# Tuning a nanobody against a bacterial PH domain protein

The target was a PH (Pleckstrin Homology) domain-containing protein from Bacillaceae.

Target sequence, possibly a single domain: MDWIAIQPYIKVHRKVDGTEQIRLEDKRYLYMYPNKIVSKYHEFSIQDVLDITYKPYGENVGLLYLHTNGGTYSFTVENSPHAFIDAFKARK

Starting nanobody, numbered sequentially rather than by an antibody scheme: DVQLVESGGGLVQAGGSLRLSCAASGFNEGLPFEYWGRQAPGKGREWVSGIVRDNGSTAYASSVKGRFTISRDNAKNTLYLQMNNLKPEDTALYYCAKATGAVVASGASPGNSYWGQGTQVTVSS

Folding the sequences together gives this model.
Amino acid sequence: MDWIAIQPYIKVHRKVDGTEQIRLEDKRYLYMYPNKIVSKYHEFSIQDVLDITYKPYGENVGLLYLHTNGGTYSFTVENSPHAFIDAFKARK
Amino acid sequence: DVQLVESGGGLVQAGGSLRLSCAASGFNEGLPFEYWGRQAPGKGREWVSGIVRDNGSTAYASSVKGRFTISRDNAKNTLYLQMNNLKPEDTALYYCAKATGAVVASGASPGNSYWGQGTQVTVSS
């Protein structure tokens, strides 16, 4: 099954070692298929995803929220996710 | 400094095949999303096929699925489109593109894409 949209996201870890704080980024992808959205740790049936929203908090940085029947899941994104959100809304 | 150059277009009879190439230069890092689009005269741009550079995941527009194959040669930094069973409605200027943001397998190219000048494909009946 071919994906219809992909959104990059990151997981940021902060490690303190002595007097330093080290920021570690783990690059990941959200895949949208006709029937599901897939992250590294979760698979969401499209029927269970009620909405996708975005809250920016920096220059080209923000939180993408998947609002599902089982709760809200957040993803840190480093680019505007409007194309991914629009692809979801076009399926409603 | 950044350049995408398409080649392999031409005139072909319906039912025939062509292989398009897209050579990339001037990129310090590979961009994560690479894709082919096309534009017929008097029409908007149409997304054709894309590939995620990191893991090779591919997608195709429904109009070309089963006939076109996207692939990549990492050593040559070259993106390919193998086009089989060509139809007159495949006639278009074909261009390659690379992007860093979200990729949508339908509609126009995402913003912040680099794209080439294109190579003409003409399919006669």

Every structure and change in binding described here was computed, not measured.

## The CDR2 and CDR3 loops

The first trial combined Ser57Gly and Ala102Gly in the binder, and predicted affinity fell. Ser57 in CDR2 had hydrogen-bonded to the target's Trp3, while Ala102 in CDR3 had rested against the target's Gln7. The variant could not be placed reliably, perhaps because glycine removed both side chains and loosened the loops. The starting design remained the baseline, the best design so far.

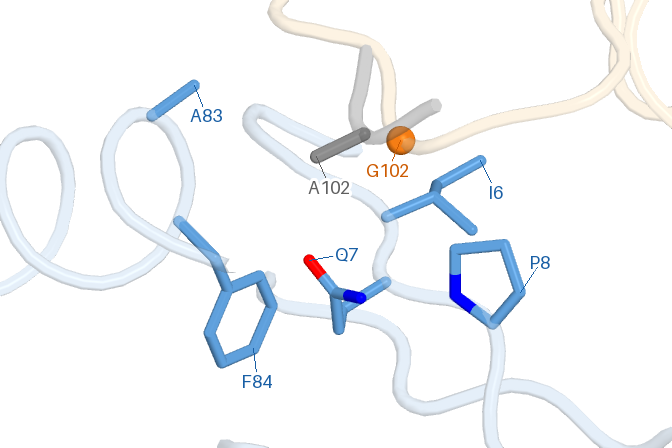
Ala102Gly, with the old side chain in gray, the new residue in orange, and target Ile6, Gln7, Pro8, Ala83 and Phe84 in blue. In every panel, a dashed line is a polar contact in that particular model; the text goes by what most predictions agree on, which may be fewer bonds.

Gly50Asp with Gly101Leu scored below the baseline. The binder's Gly50 had only grazed target Trp3, and Gly101 had skimmed target Pro8 and Asn79. No dependable binding arrangement emerged; one or both sites may have lacked room for a side chain.

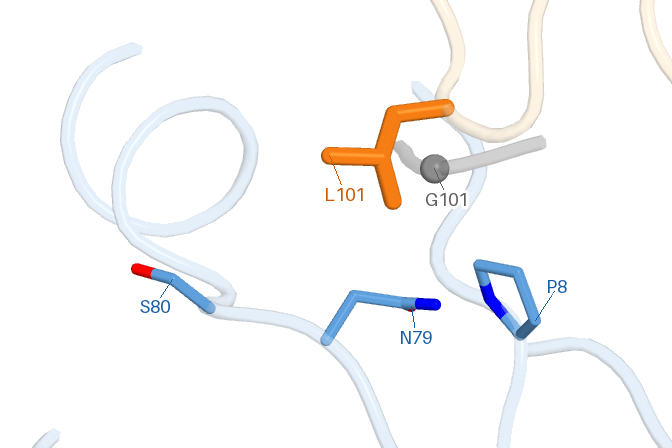
Gly101Leu, with the variant overlaid on the earlier pose, near target Pro8, Asn79 and Ser80.

With Ala102Thr and Ser109Gly, both in CDR3, predicted affinity rose sharply. Where alanine had simply leaned on target Gln7, Thr102 hydrogen-bonded to the target's Gln7 and Asn79 and nestled against its helix residues Ala83 and Phe84. Threonine carries a hydroxyl and a methyl group, a plausible match for this partly polar, partly greasy site. Binder position 109 made no lasting contact before or after, so threonine was the likelier contributor, though the trial did not separate them. Both substitutions joined the baseline.

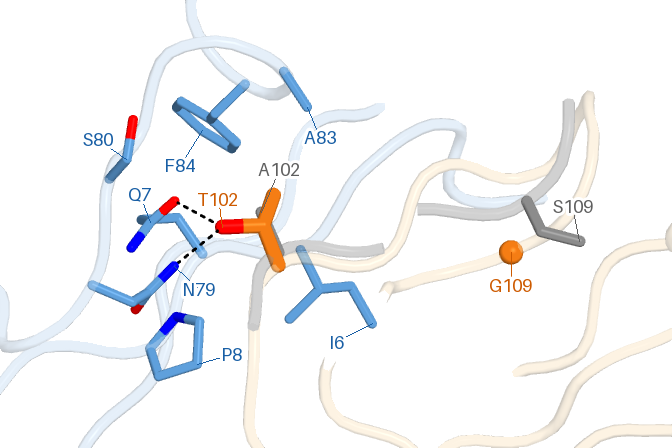
Ala102Thr and Ser109Gly, with target residues including Gln7, Asn79, Ala83 and Phe84.

## Along the target's strands

Pro32Asn in CDR1 came with Val52Phe in CDR2, and computed binding went down steeply. Binder residue 32 stayed at the fringe of target Tyr29. Val52 had sat against target Trp3, whereas Phe52 met the target's strand residues Ile6, Tyr29 and Tyr31. Meanwhile, binder Phe33 lost target Pro8 and Tyr29, and binder Ala59 lost target Asp2. The larger ring may have won its contacts at its neighbors' expense.

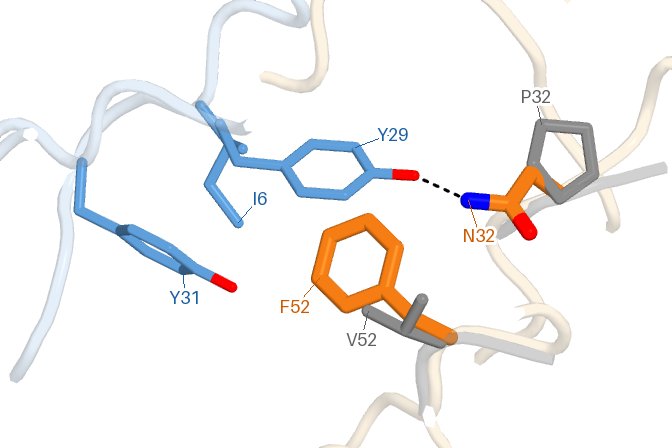
Val52Phe and Pro32Asn, with the old binder overlaid on the new pose, beside target Ile6, Tyr29 and Tyr31.

Ala105Lys in CDR3 was inferior by the score. The lysine kept alanine's backbone hydrogen bond to target Ile4 and its contact with target Trp3, and added a salt bridge to target Asp2. However, it no longer packed against Ile4, and binder Ala59 came away from Asp2. Charged groups pay to shed water, so the new pair probably did not make up for the lost packing.

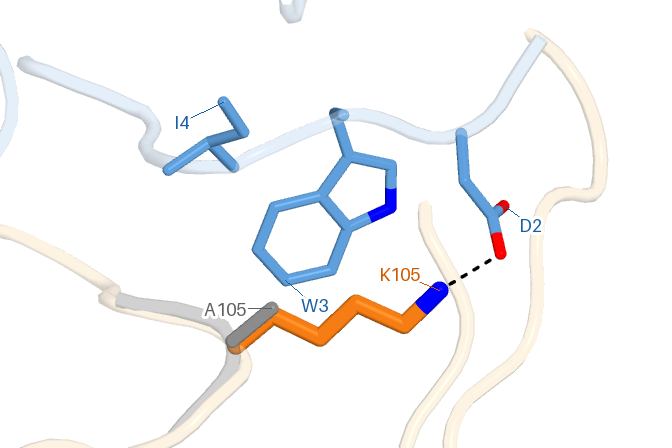
Ala105Lys beside target Asp2, Trp3 and Ile4.

Thr102Gln and Val104Leu together scored far below the baseline. Thr102 had linked the target's Gln7 to its Asn79 and helix, and Val104 had leaned on target Ala83. Both replacements were longer and may have crowded this patch, but the modelled complex was too uncertain to show how.

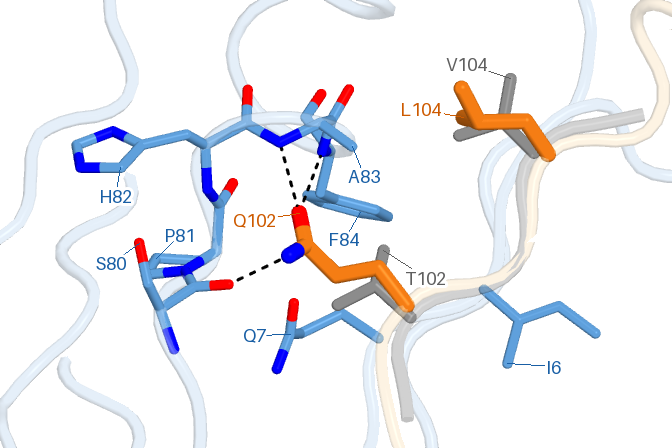
Thr102Gln and Val104Leu, with target Ile6, Gln7 and Ser80 through Phe84.

Pro32Tyr was tried alone, and computed binding went up. Proline had scarcely reached target Tyr29, but the tyrosine lay across the target's Ile6, Pro8 and Tyr29. Next door, binder Phe33 gave up those same residues and settled against target Trp3. A broad aromatic ring seemed well suited to this largely nonpolar strand surface, and Tyr32 was carried forward.

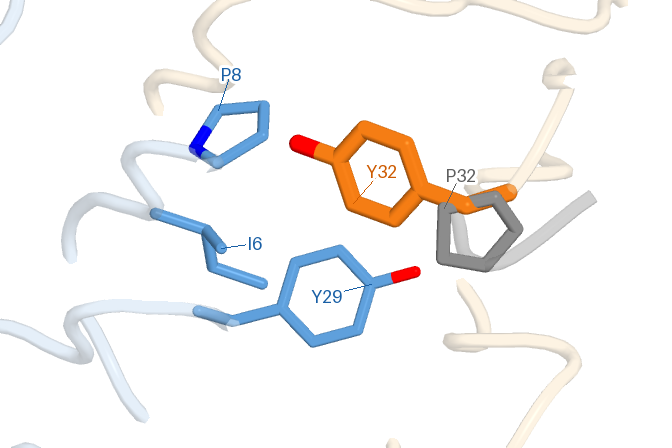
Pro32Tyr with target Ile6, Pro8 and Tyr29.

## Around the target's Trp3 and Pro8

The pair Thr58Met and Thr100Gly was superior by the score and entered the baseline. Before and after, binder residue 58 only brushed target Asp2 and Trp3, and binder residue 100 only brushed target Pro8. The contacts did not explain the gain.

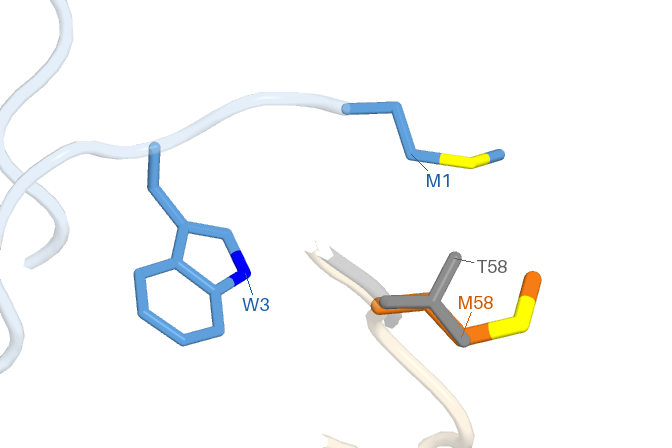
Thr58Met near target Met1 and Trp3.

When Ser57Asp was combined with Thr102Ala, predicted affinity fell a long way. Asp57 stayed against target Tyr31 and hydrogen-bonded to it, but lacked serine's bond to target Trp3. Ala102 made only glancing contacts, giving up threonine's helix packing and its hydrogen bonds to the target's Gln7, Asn79 and, in this baseline, the Ser80 backbone. Either substitution could have contributed, although more contacts disappeared at 102.

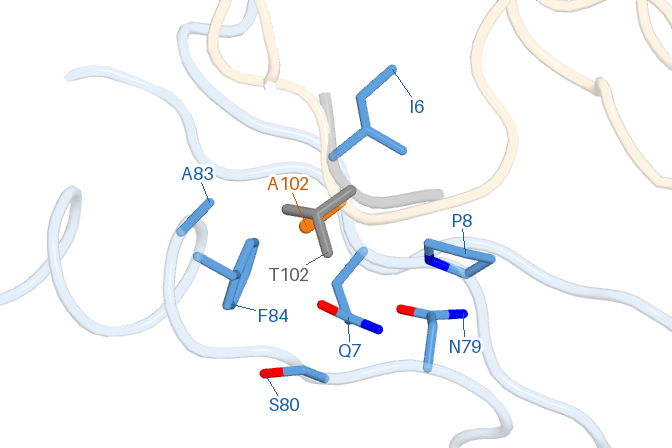
Thr102Ala among target residues including Gln7, Asn79, Ser80, Ala83 and Phe84.

Phe33Val in CDR1 scored above the baseline and was kept. Valine still touched target Trp3, which now also met the binder's framework residue Trp47 and its Val52, and gained a backbone hydrogen bond with binder Ser57. Binder Asp54 lost its hydrogen bond and packing with target Tyr29. The smaller side chain probably let the binder close more snugly around the tryptophan, outweighing that loss.

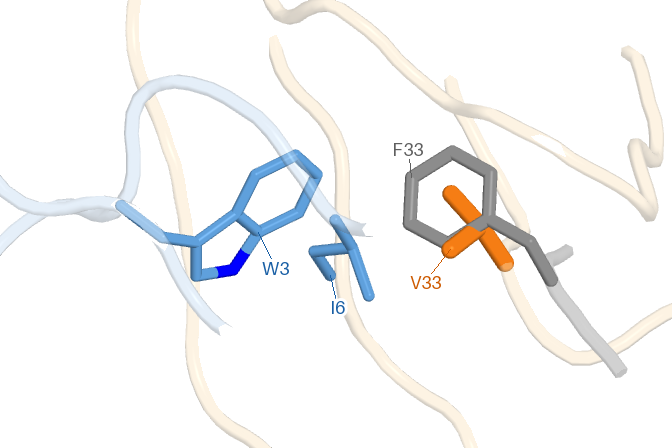
Phe33Val with target Trp3 and Ile6.

With Tyr32Leu and Val52Glu, computed binding went down heavily. Tyr32 had covered target Ile6, Pro8 and Tyr29, and Val52 had helped enclose target Trp3. The variant had no trustworthy placement. A charge beside the tryptophan, the loss of the flat ring, or both could have been responsible.

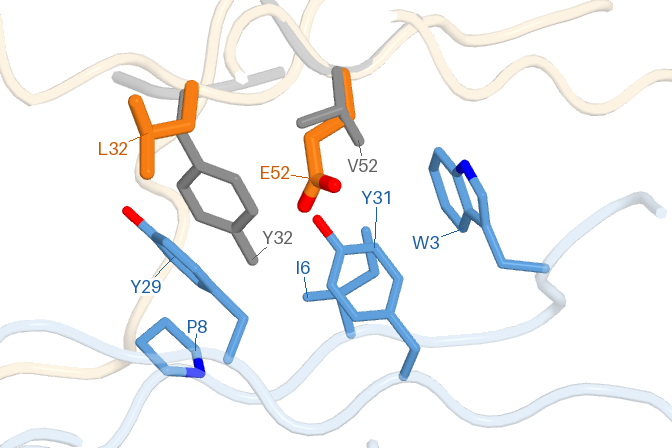
Val52Glu and Tyr32Leu, overlaid on the earlier pose, with target Trp3, Ile6, Pro8, Tyr29 and Tyr31.

## The target's helix edge and strand tyrosines

Thr102Lys was far inferior by the score. Threonine had tied the binder to target Gln7, Asn79 and Ser80, and with lysine no convincing complex formed in the model. This single substitution showed that the position mattered by itself. A long, positively charged chain presumably could not reproduce threonine's close-range bonds.

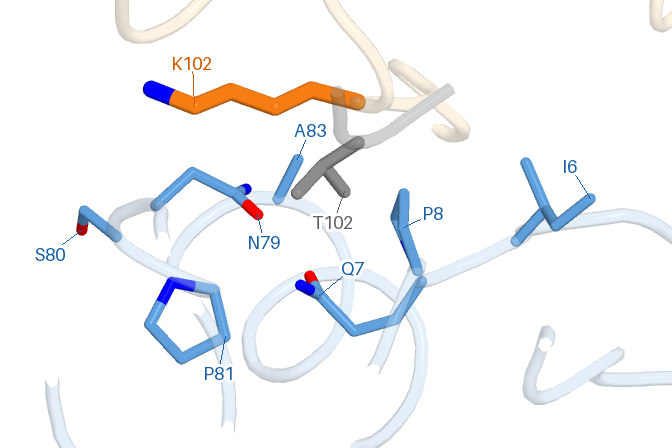
Thr102Lys with target residues including Gln7, Asn79, Ser80 and Ala83.

After Ser57Phe, predicted affinity fell sharply. Serine's hydrogen bonds to target Trp3 gave way to ring packing against target Tyr31 and Tyr33. Binder Val52 and Asp54 picked up target Tyr29, but binder Val33 and Val52 left Trp3, and binder Val104 left target Ala83. Contacts with the tyrosines appeared to be a poor exchange for the grip on the tryptophan.

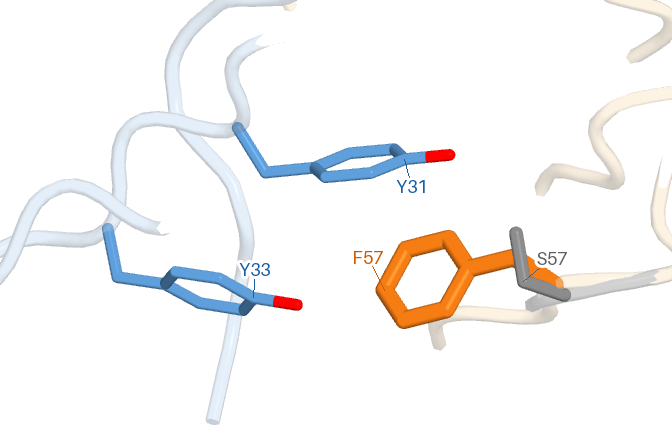
Ser57Phe, with the old binder overlaid on the new pose, beside target Tyr31 and Tyr33.

Thr102Trp scored far below the baseline. Its contacts could not be read with confidence, but tryptophan was probably too bulky for the niche that threonine had filled between the target's Gln7, Asn79 and helix.

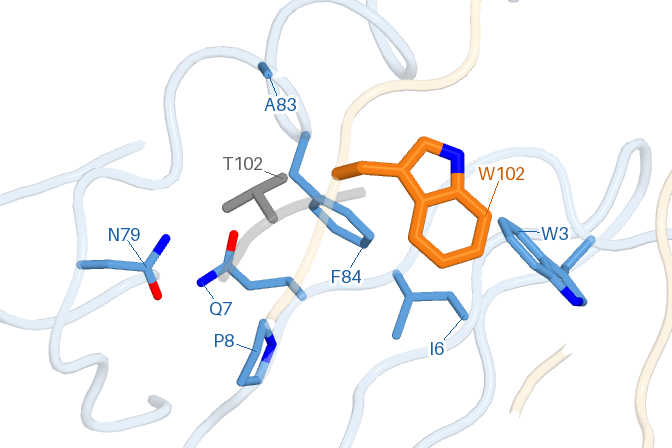
Thr102Trp, overlaid on the earlier pose, with target residues including Gln7, Asn79, Ala83 and Phe84.

Thr102Glu was paired with Val103Tyr, and computed binding went down greatly. Glu102 lay against target Pro81 and Ala83 and hydrogen-bonded to the target backbone at His82, Ala83 and Phe84, abandoning threonine's hydrogen-bond partners. Tyr103 preserved valine's contact with target Trp3 and its backbone bond to target Ile6. Elsewhere, binder Asp54 bonded to target Tyr29 and binder Ala59 reached target Asp2, but Trp3 lost its packing with binder Val33 and Trp47 and its backbone bond with binder Ser57. Either larger residue may have nudged the binder out of its seat.

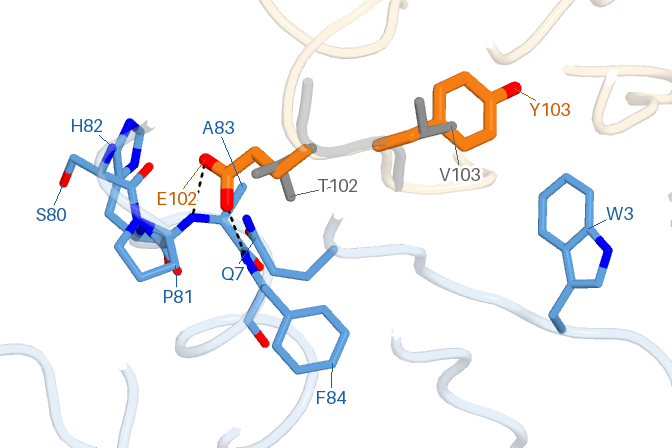
Thr102Glu and Val103Tyr, with target Trp3, Gln7 and Ser80 through Phe84.

Tyr32Ala was greatly inferior by the score. Alanine still met target Tyr29 but no longer covered target Ile6 or Pro8, and the only gain was binder Ala59 against target Asp2. This supported the idea that the ring's reach across the strands was what made tyrosine useful.

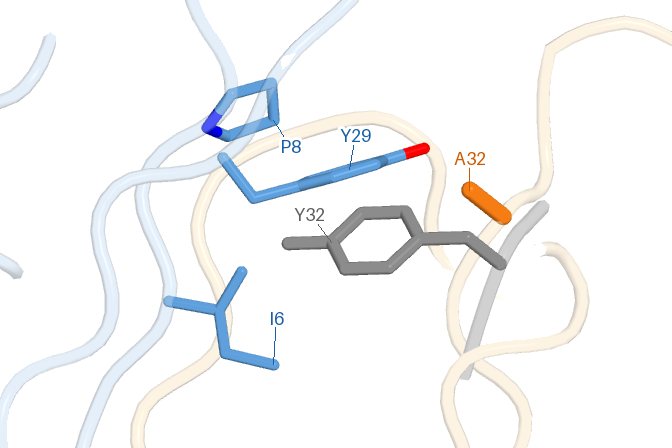
Tyr32Ala with target Ile6, Pro8 and Tyr29.

## The whole interface

The best design carried Pro32Tyr, Phe33Val, Thr58Met, Thr100Gly, Ala102Thr and Ser109Gly. It scored far above the starting nanobody, and its interface was predicted with confidence.

Final sequence: DVQLVESGGGLVQAGGSLRLSCAASGFNEGLYVEYWGRQAPGKGREWVSGIVRDNGSMAYASSVKGRFTISRDNAKNTLYLQMNNLKPEDTALYYCAKAGGTVVASGAGPGNSYWGQGTQVTVSS

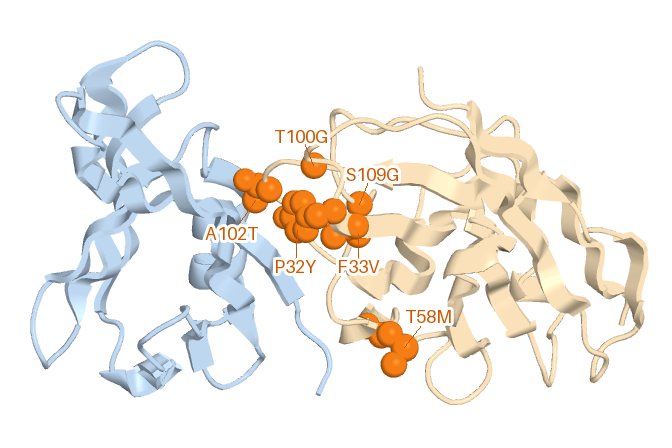
The final complex, with the target in pale blue, the binder in pale orange and side chains that differ from the start as orange spheres.

The predictions favored a binder that surrounded the target's Trp3, using compact nonpolar side chains at 33 and 52, Trp47 alongside, and a small hydrogen-bonding serine at 57. They favored a broad tyrosine ring at binder position 32, spanning target Ile6, Pro8 and Tyr29. At binder position 102 they preferred threonine, short enough to fit beside the target's Ala83 and Phe84 while bonding to its Gln7, Asn79 and Ser80.

Several contacts were present in both the starting and final designs. Binder Val103 and Ala105 paired backbone to backbone with target Ile6 and Ile4, binder Asn55 bonded to target Tyr31, and binder Tyr60 and Lys65 held target Asp2.

The predictions disfavored lysine or tryptophan at binder position 102, phenylalanine at 57, alanine at 32 and lysine at 105. Bulk or charge at 52 also looked unpromising, though it was tested only alongside other substitutions. A new salt bridge or extra hydrogen bonds did not raise predicted affinity when they came at the cost of packing around the target's Trp3 and Ile4.